Designing a minibinder against FosB

Our target is the bacterial metallothiol transferase FosB.

Here is the target sequence: MTIELDHTIVPSRSQVKSAKLLAELLGVSWAEKSVGPFSPVYINSGLTLDFQETDEEFPIYHVCFRVTEDEFDTILDRIKAAGIKYRSTLRGRMDMQINTAFGGRMIYWNEPDGHQWEMLTVSYARQES

And here is the starting binder: QTAKEAFKELVEEIKGASIEEKVDKFLEFIKKYIPIKEGVDEEDLKEMLRRFARANKDITDYEELRNLFIGALYVLELRGFVPLSDELIDELQ

Every structure and every effect on binding here is a computational prediction rather than a measurement.

We begin with the binder mutation R79F, which appears to impair predicted binding severely. In the parent sequence, meaning our best design so far, R79 sits on helix 4 and rests against the target's Y124 and A125. With phenylalanine there, the binder can no longer be placed reliably on the target. Perhaps a rigid ring cannot follow the path of a flexible arginine, but we have no trustworthy contacts to check that against.

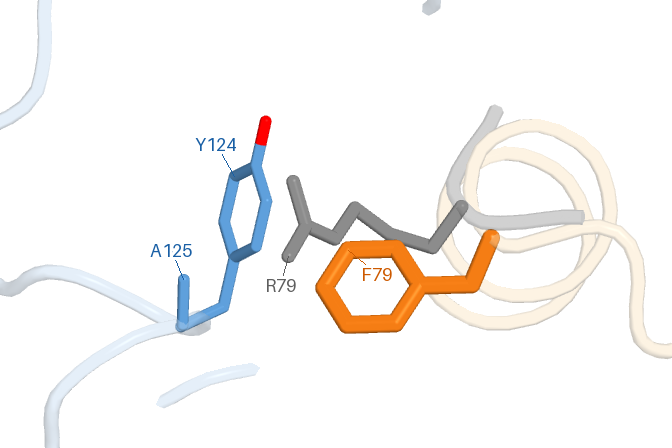
R79F beside target Y124 and A125, with the old side chain in gray, the new one in orange and target residues in blue. Throughout, dashed lines are the polar contacts of just the one model drawn; the text counts only contacts that most of the models share.

What A72I does to predicted binding is weaken it. Alanine at this helix 4 position touches the target's F102, and so does isoleucine. The binder even adds contacts elsewhere, including a salt bridge from its R51 to target E128, so the contacts alone don't explain the decline.

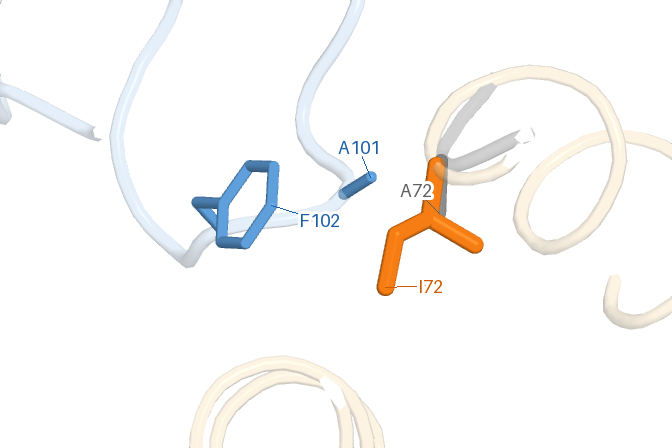
A72I with target A101 and F102.

Next comes Y74F, which seems not to matter for modelled binding. Either ring, projecting from helix 4, lies against the target's T89 and R91, suggesting that the tyrosine hydroxyl contributes little. We keep the parent sequence.

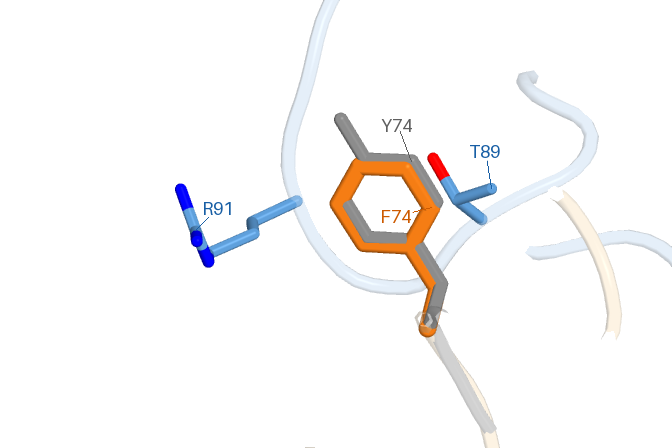
Y74F with target T89 and R91.

Now the binder receives L84Y, and the predicted outcome is a decline in binding. L84 lies in a loop, where its backbone hydrogen bonds to target R91. Tyrosine has the same backbone atoms, yet this variant settles into no dependable arrangement on the target, which leaves the cause open.

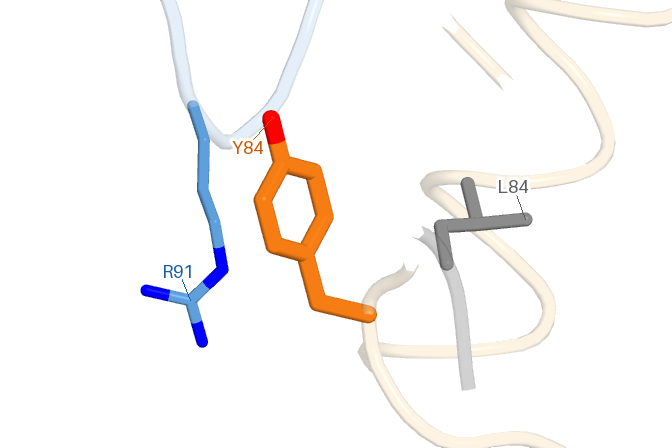
L84Y with target R91.

We try V75Y, and binding drops sharply, according to the model. From helix 4, valine nestles among the target's F102, M106 and Y124. With tyrosine, the position of the binder becomes uncertain. A reasonable inference is that this hydrophobic patch has room for a compact side chain but not for a large ring with a polar tip.

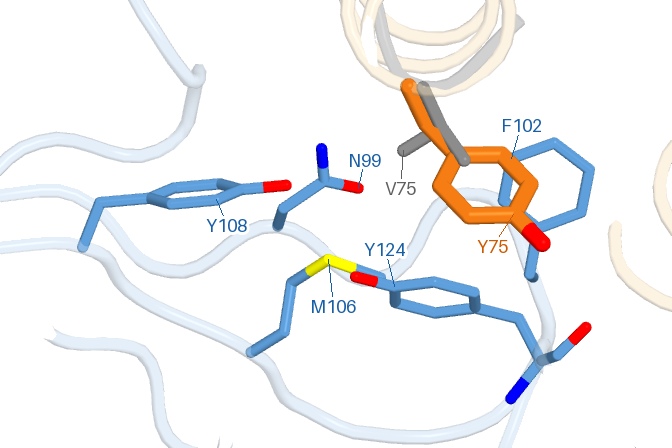
V75Y with target N99, F102, M106, Y108 and Y124.

L68R appears to impair computed binding. Both leucine and arginine only graze the target's T100 and A101 from helix 4, so the contacts offer no explanation. The new charge may be poorly accommodated within the binder itself, though that is a guess.

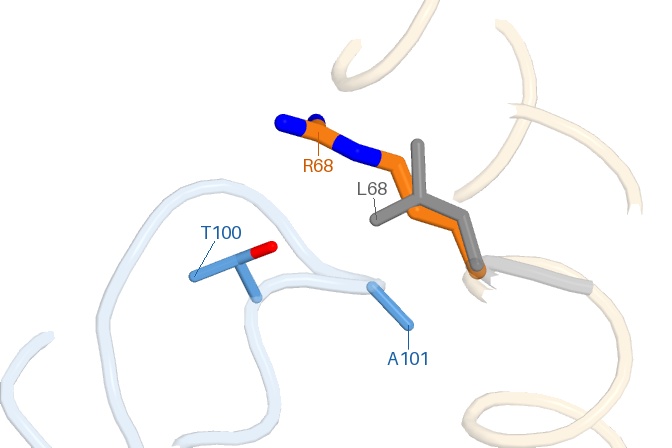
L68R with target T100 and A101.

What does R79H do to binding? The prediction is that it weakens it. Histidine stays against target Y124 and adds a hydrogen bond to it, but loses arginine's contact with target A125. Elsewhere, binder R51 loses its hydrogen bond to the backbone of target R126. Both rings tried at position 79 do worse than arginine, so its reach, flexibility or charge may matter.

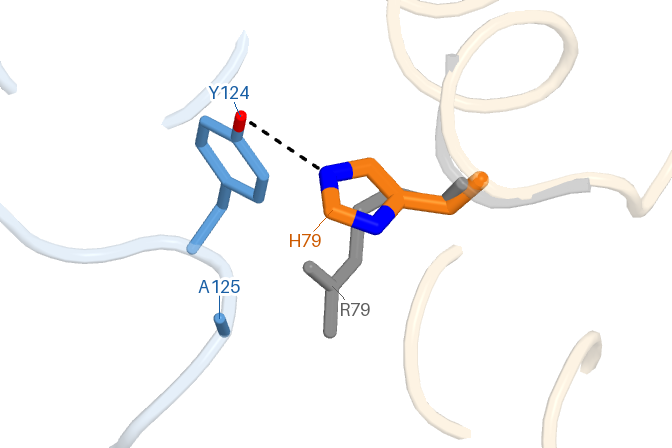
R79H with target Y124 and A125.

Our next mutation, A72L, seems to hurt modelled binding. Leucine meets target F102, just as alanine does. Since isoleucine also falls short, the likely problem is size more than branching: alanine may let helix 4 sit closer to the target's ring.

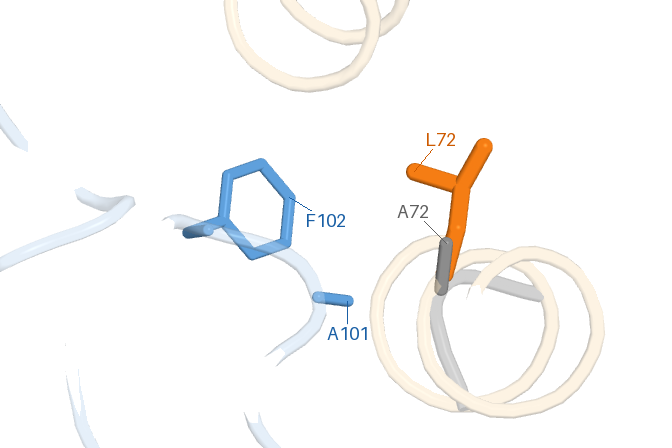
A72L with target A101 and F102.

We change the binder with Y74S, and the outcome is an improvement in predicted binding. Serine keeps the contact with target T89, gives up the ring's contact with R91, and hydrogen bonds to the backbone of target L90. The binder's L84 and D86 also let go of R91, and D86 bonds to the backbone of target G92 instead. Binder F52 and L78 gain contacts with target F102 and Y124, respectively. Phenylalanine makes no difference here, so the benefit plausibly comes from removing the ring and offering a hydroxyl close to the helix. This variant becomes the parent sequence.

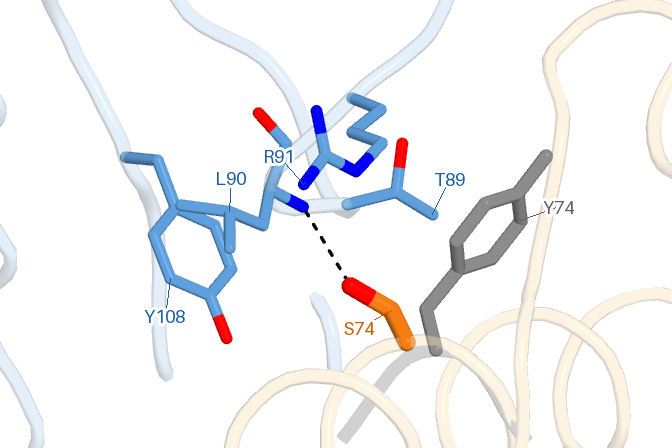
Y74S with target T89, L90, R91 and Y108.

On that background we try G71Q, and binding rises in the model. Glycine, on helix 4, offers only a backbone hydrogen bond to target N99. Glutamine retains it, lies against N99, and adds hydrogen bonds to the backbone of target I98 and T100. An amide can both donate and accept hydrogen bonds, which suits an exposed loop backbone. That apparently outweighs two lost contacts, binder V75 with target M106 and binder D86 with target G92. We carry G71Q forward.

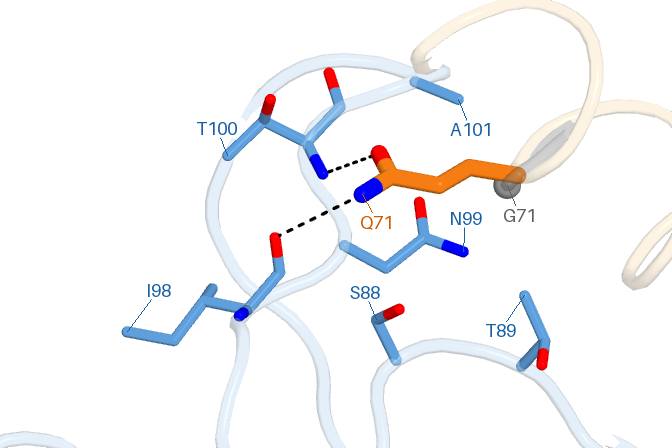
G71Q with target S88, T89, I98, N99, T100 and A101.

L78E appears to improve predicted binding. In the current parent sequence, this helix 4 leucine touches the target's H62 and L90. Glutamate keeps H62, leans on target Y124, and hydrogen bonds to both Y108 and Y124 of the target. Elsewhere, binder R51, Q71 and E77 pick up contacts with target S123, S88 and L90, respectively. Tyrosine hydroxyls are good partners for a carboxylate, and they seem to compensate for the nearby negative charge of target E118. L78E joins the parent sequence.

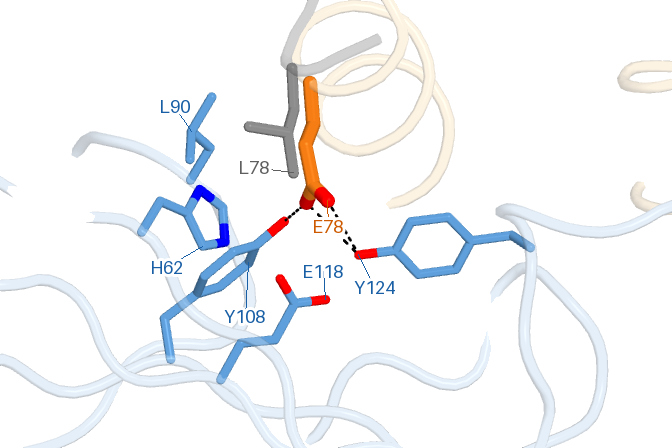
L78E with target H62, L90, Y108, E118 and Y124.

What A55M does to computed binding is leave it about as it is. Alanine on helix 3 touches target F102, and methionine extends to G103 as well. Other contacts shuffle: for instance, binder R54 gains a salt bridge to target E128, while binder R51 trades its bond to the backbone of target R126 for one to F102. The gains and losses may cancel, and we stay with alanine.

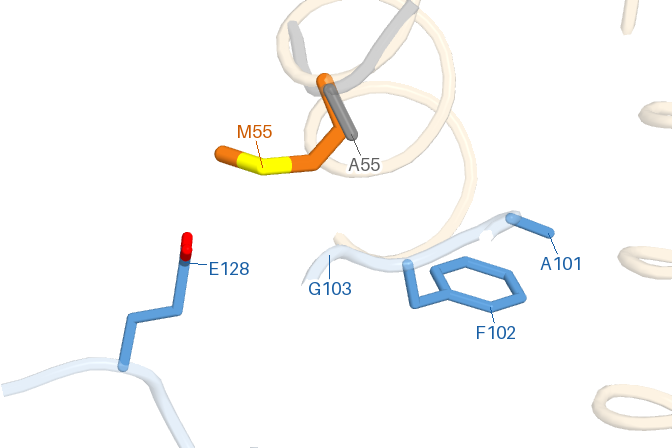
A55M with target A101, F102, G103 and E128.

Now take V23A, E77D and D86Q together, a combination that seems to help predicted binding. Position 23, on helix 2, has no lasting contact with the target before or after. On helix 4, the shorter aspartate preserves glutamate's contacts with target L90 and R91, including the salt bridge to R91. On helix 5, D86 only brushes R91, whereas Q86 lies along target G92 and R93 and hydrogen bonds to the R93 backbone.

Binder R54 also pairs with target E128, and binder I89 meets target T89, although binder K37 approaches the like-charged R91 and binder Q71 leaves target S88. Glutamine's new contacts are a tempting explanation, but no variant separates the three mutations. All three enter the parent sequence.

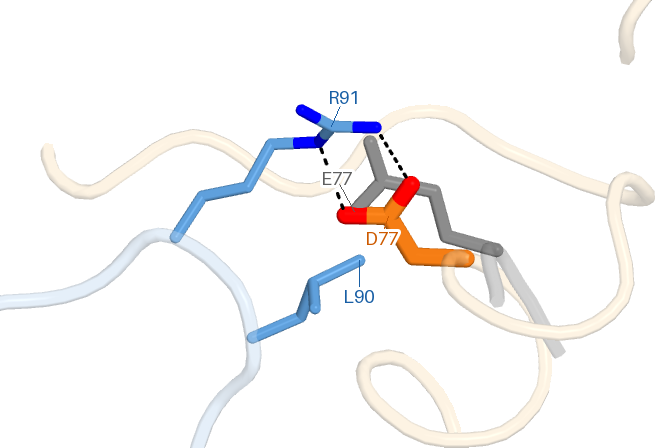
E77D with target L90 and R91.

The next change to the binder is R51Y, and the modelled outcome is a decline in binding. Arginine, on helix 3, by now lies against target F102 and E128, hydrogen bonds to the backbone of target R126, and forms a salt bridge with E128. Tyrosine touches target F102 and Q127 and bonds to the F102 backbone, but it carries no charge. Binder R54 loses its salt bridge too, so losing both charge pairs with E128 is a likely cause. Arginine stays.

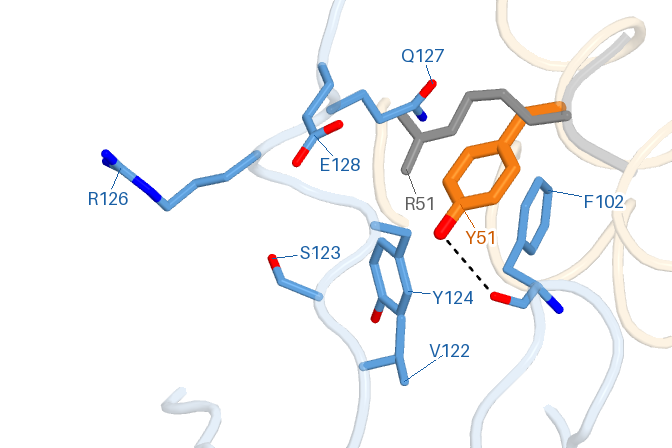
R51Y with target residues including F102, R126, Q127 and E128.

We try A55Y, Q71M and S74V at once, and binding falls steeply, according to the model. Tyrosine adds target G103 and E128 to alanine's contact with F102, including a hydrogen bond to E128. Methionine keeps the contacts with target N99 but loses glutamine's bonds to the backbone of I98 and T100. Valine touches target T89, L90 and Y108 but lacks serine's bond to the L90 backbone. Binder D77 and Q86 also lose packing against target R91 and R93. The missing hydrogen bonds could explain the fall, though we can't blame any one mutation, and we keep none of them.

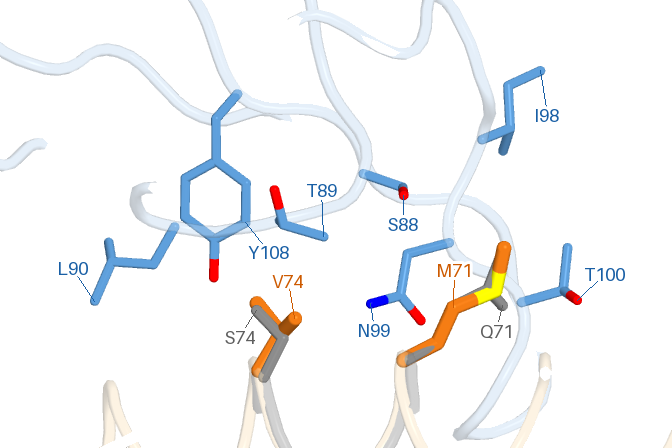
Q71M and S74V with target S88, T89, L90, I98, N99, T100 and Y108.

What R54H, A72F and D77Y together do to predicted binding is weaken it greatly. Histidine on helix 3 loses arginine's salt bridge to target E128 and finds no stable partner. Phenylalanine still meets target F102, but brings bulk to a position where larger residues have already fared poorly. Tyrosine remains against target L90 and R91, with a hydrogen bond replacing aspartate's salt bridge. Binder F52 also loses touch with F102. Crowding and lost charge pairs may both contribute, and the parent sequence stands.

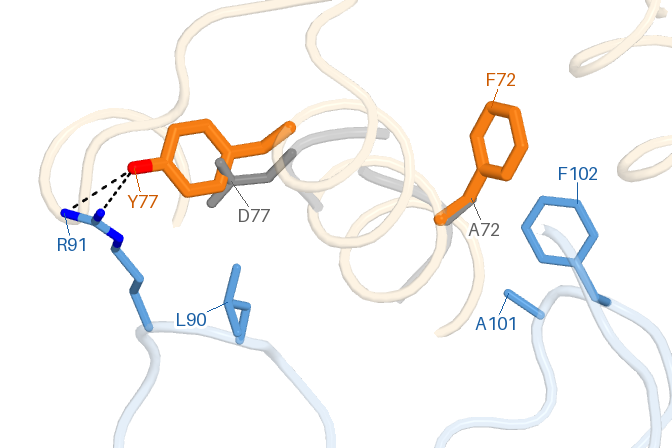
D77Y and A72F with target L90, R91, A101 and F102.

Our best design therefore carries V23A, G71Q, Y74S, E77D, L78E and D86Q. It is predicted to bind far better than the starting binder, and its interface is modelled with confidence.

Here is its sequence: QTAKEAFKELVEEIKGASIEEKADKFLEFIKKYIPIKEGVDEEDLKEMLRRFARANKDITDYEELRNLFIQALSVLDERGFVPLSQELIDELQ

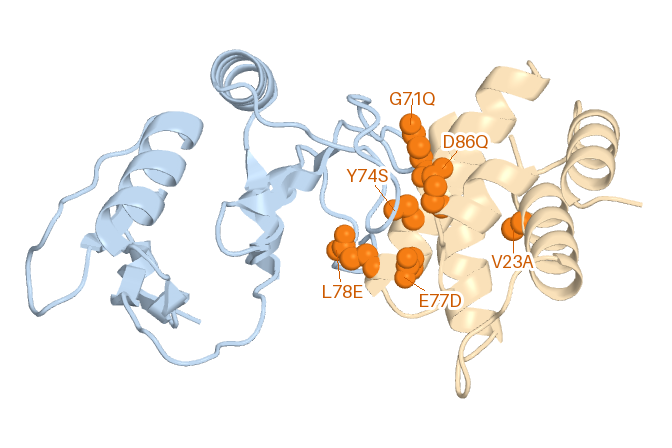
The whole final complex, with the target in pale blue, the binder in pale orange and side chains that differ from the start as orange spheres.

So what does FosB want from a binder? The predictions favor an interface carried by helices 3 and 4, with the binder's M48, F52, A55, A72 and V75 forming a hydrophobic surface around target F102. Position 72 does best small and position 75 compact, while position 55 tolerates methionine.

Beside that surface, they favor well-placed polar groups on the binder: glutamine at 71 and serine at 74 for the target's loop backbone, and glutamate at 78 for target Y108 and Y124. Arginine is preferred at 51, facing target E128, and at 79, along target Y124 and A125. Arginine at 54, an acid at 77 and glutamine at 86 fit the picture too, though their evidence comes only from combined mutations.

What the predictions suggest avoiding is extra bulk at 72 and 75, rings in place of the arginines at 51 and 79, arginine at 68 and tyrosine at 84. More tentatively, they discourage trading hydrogen bonds to the target's backbone for hydrophobic contact alone.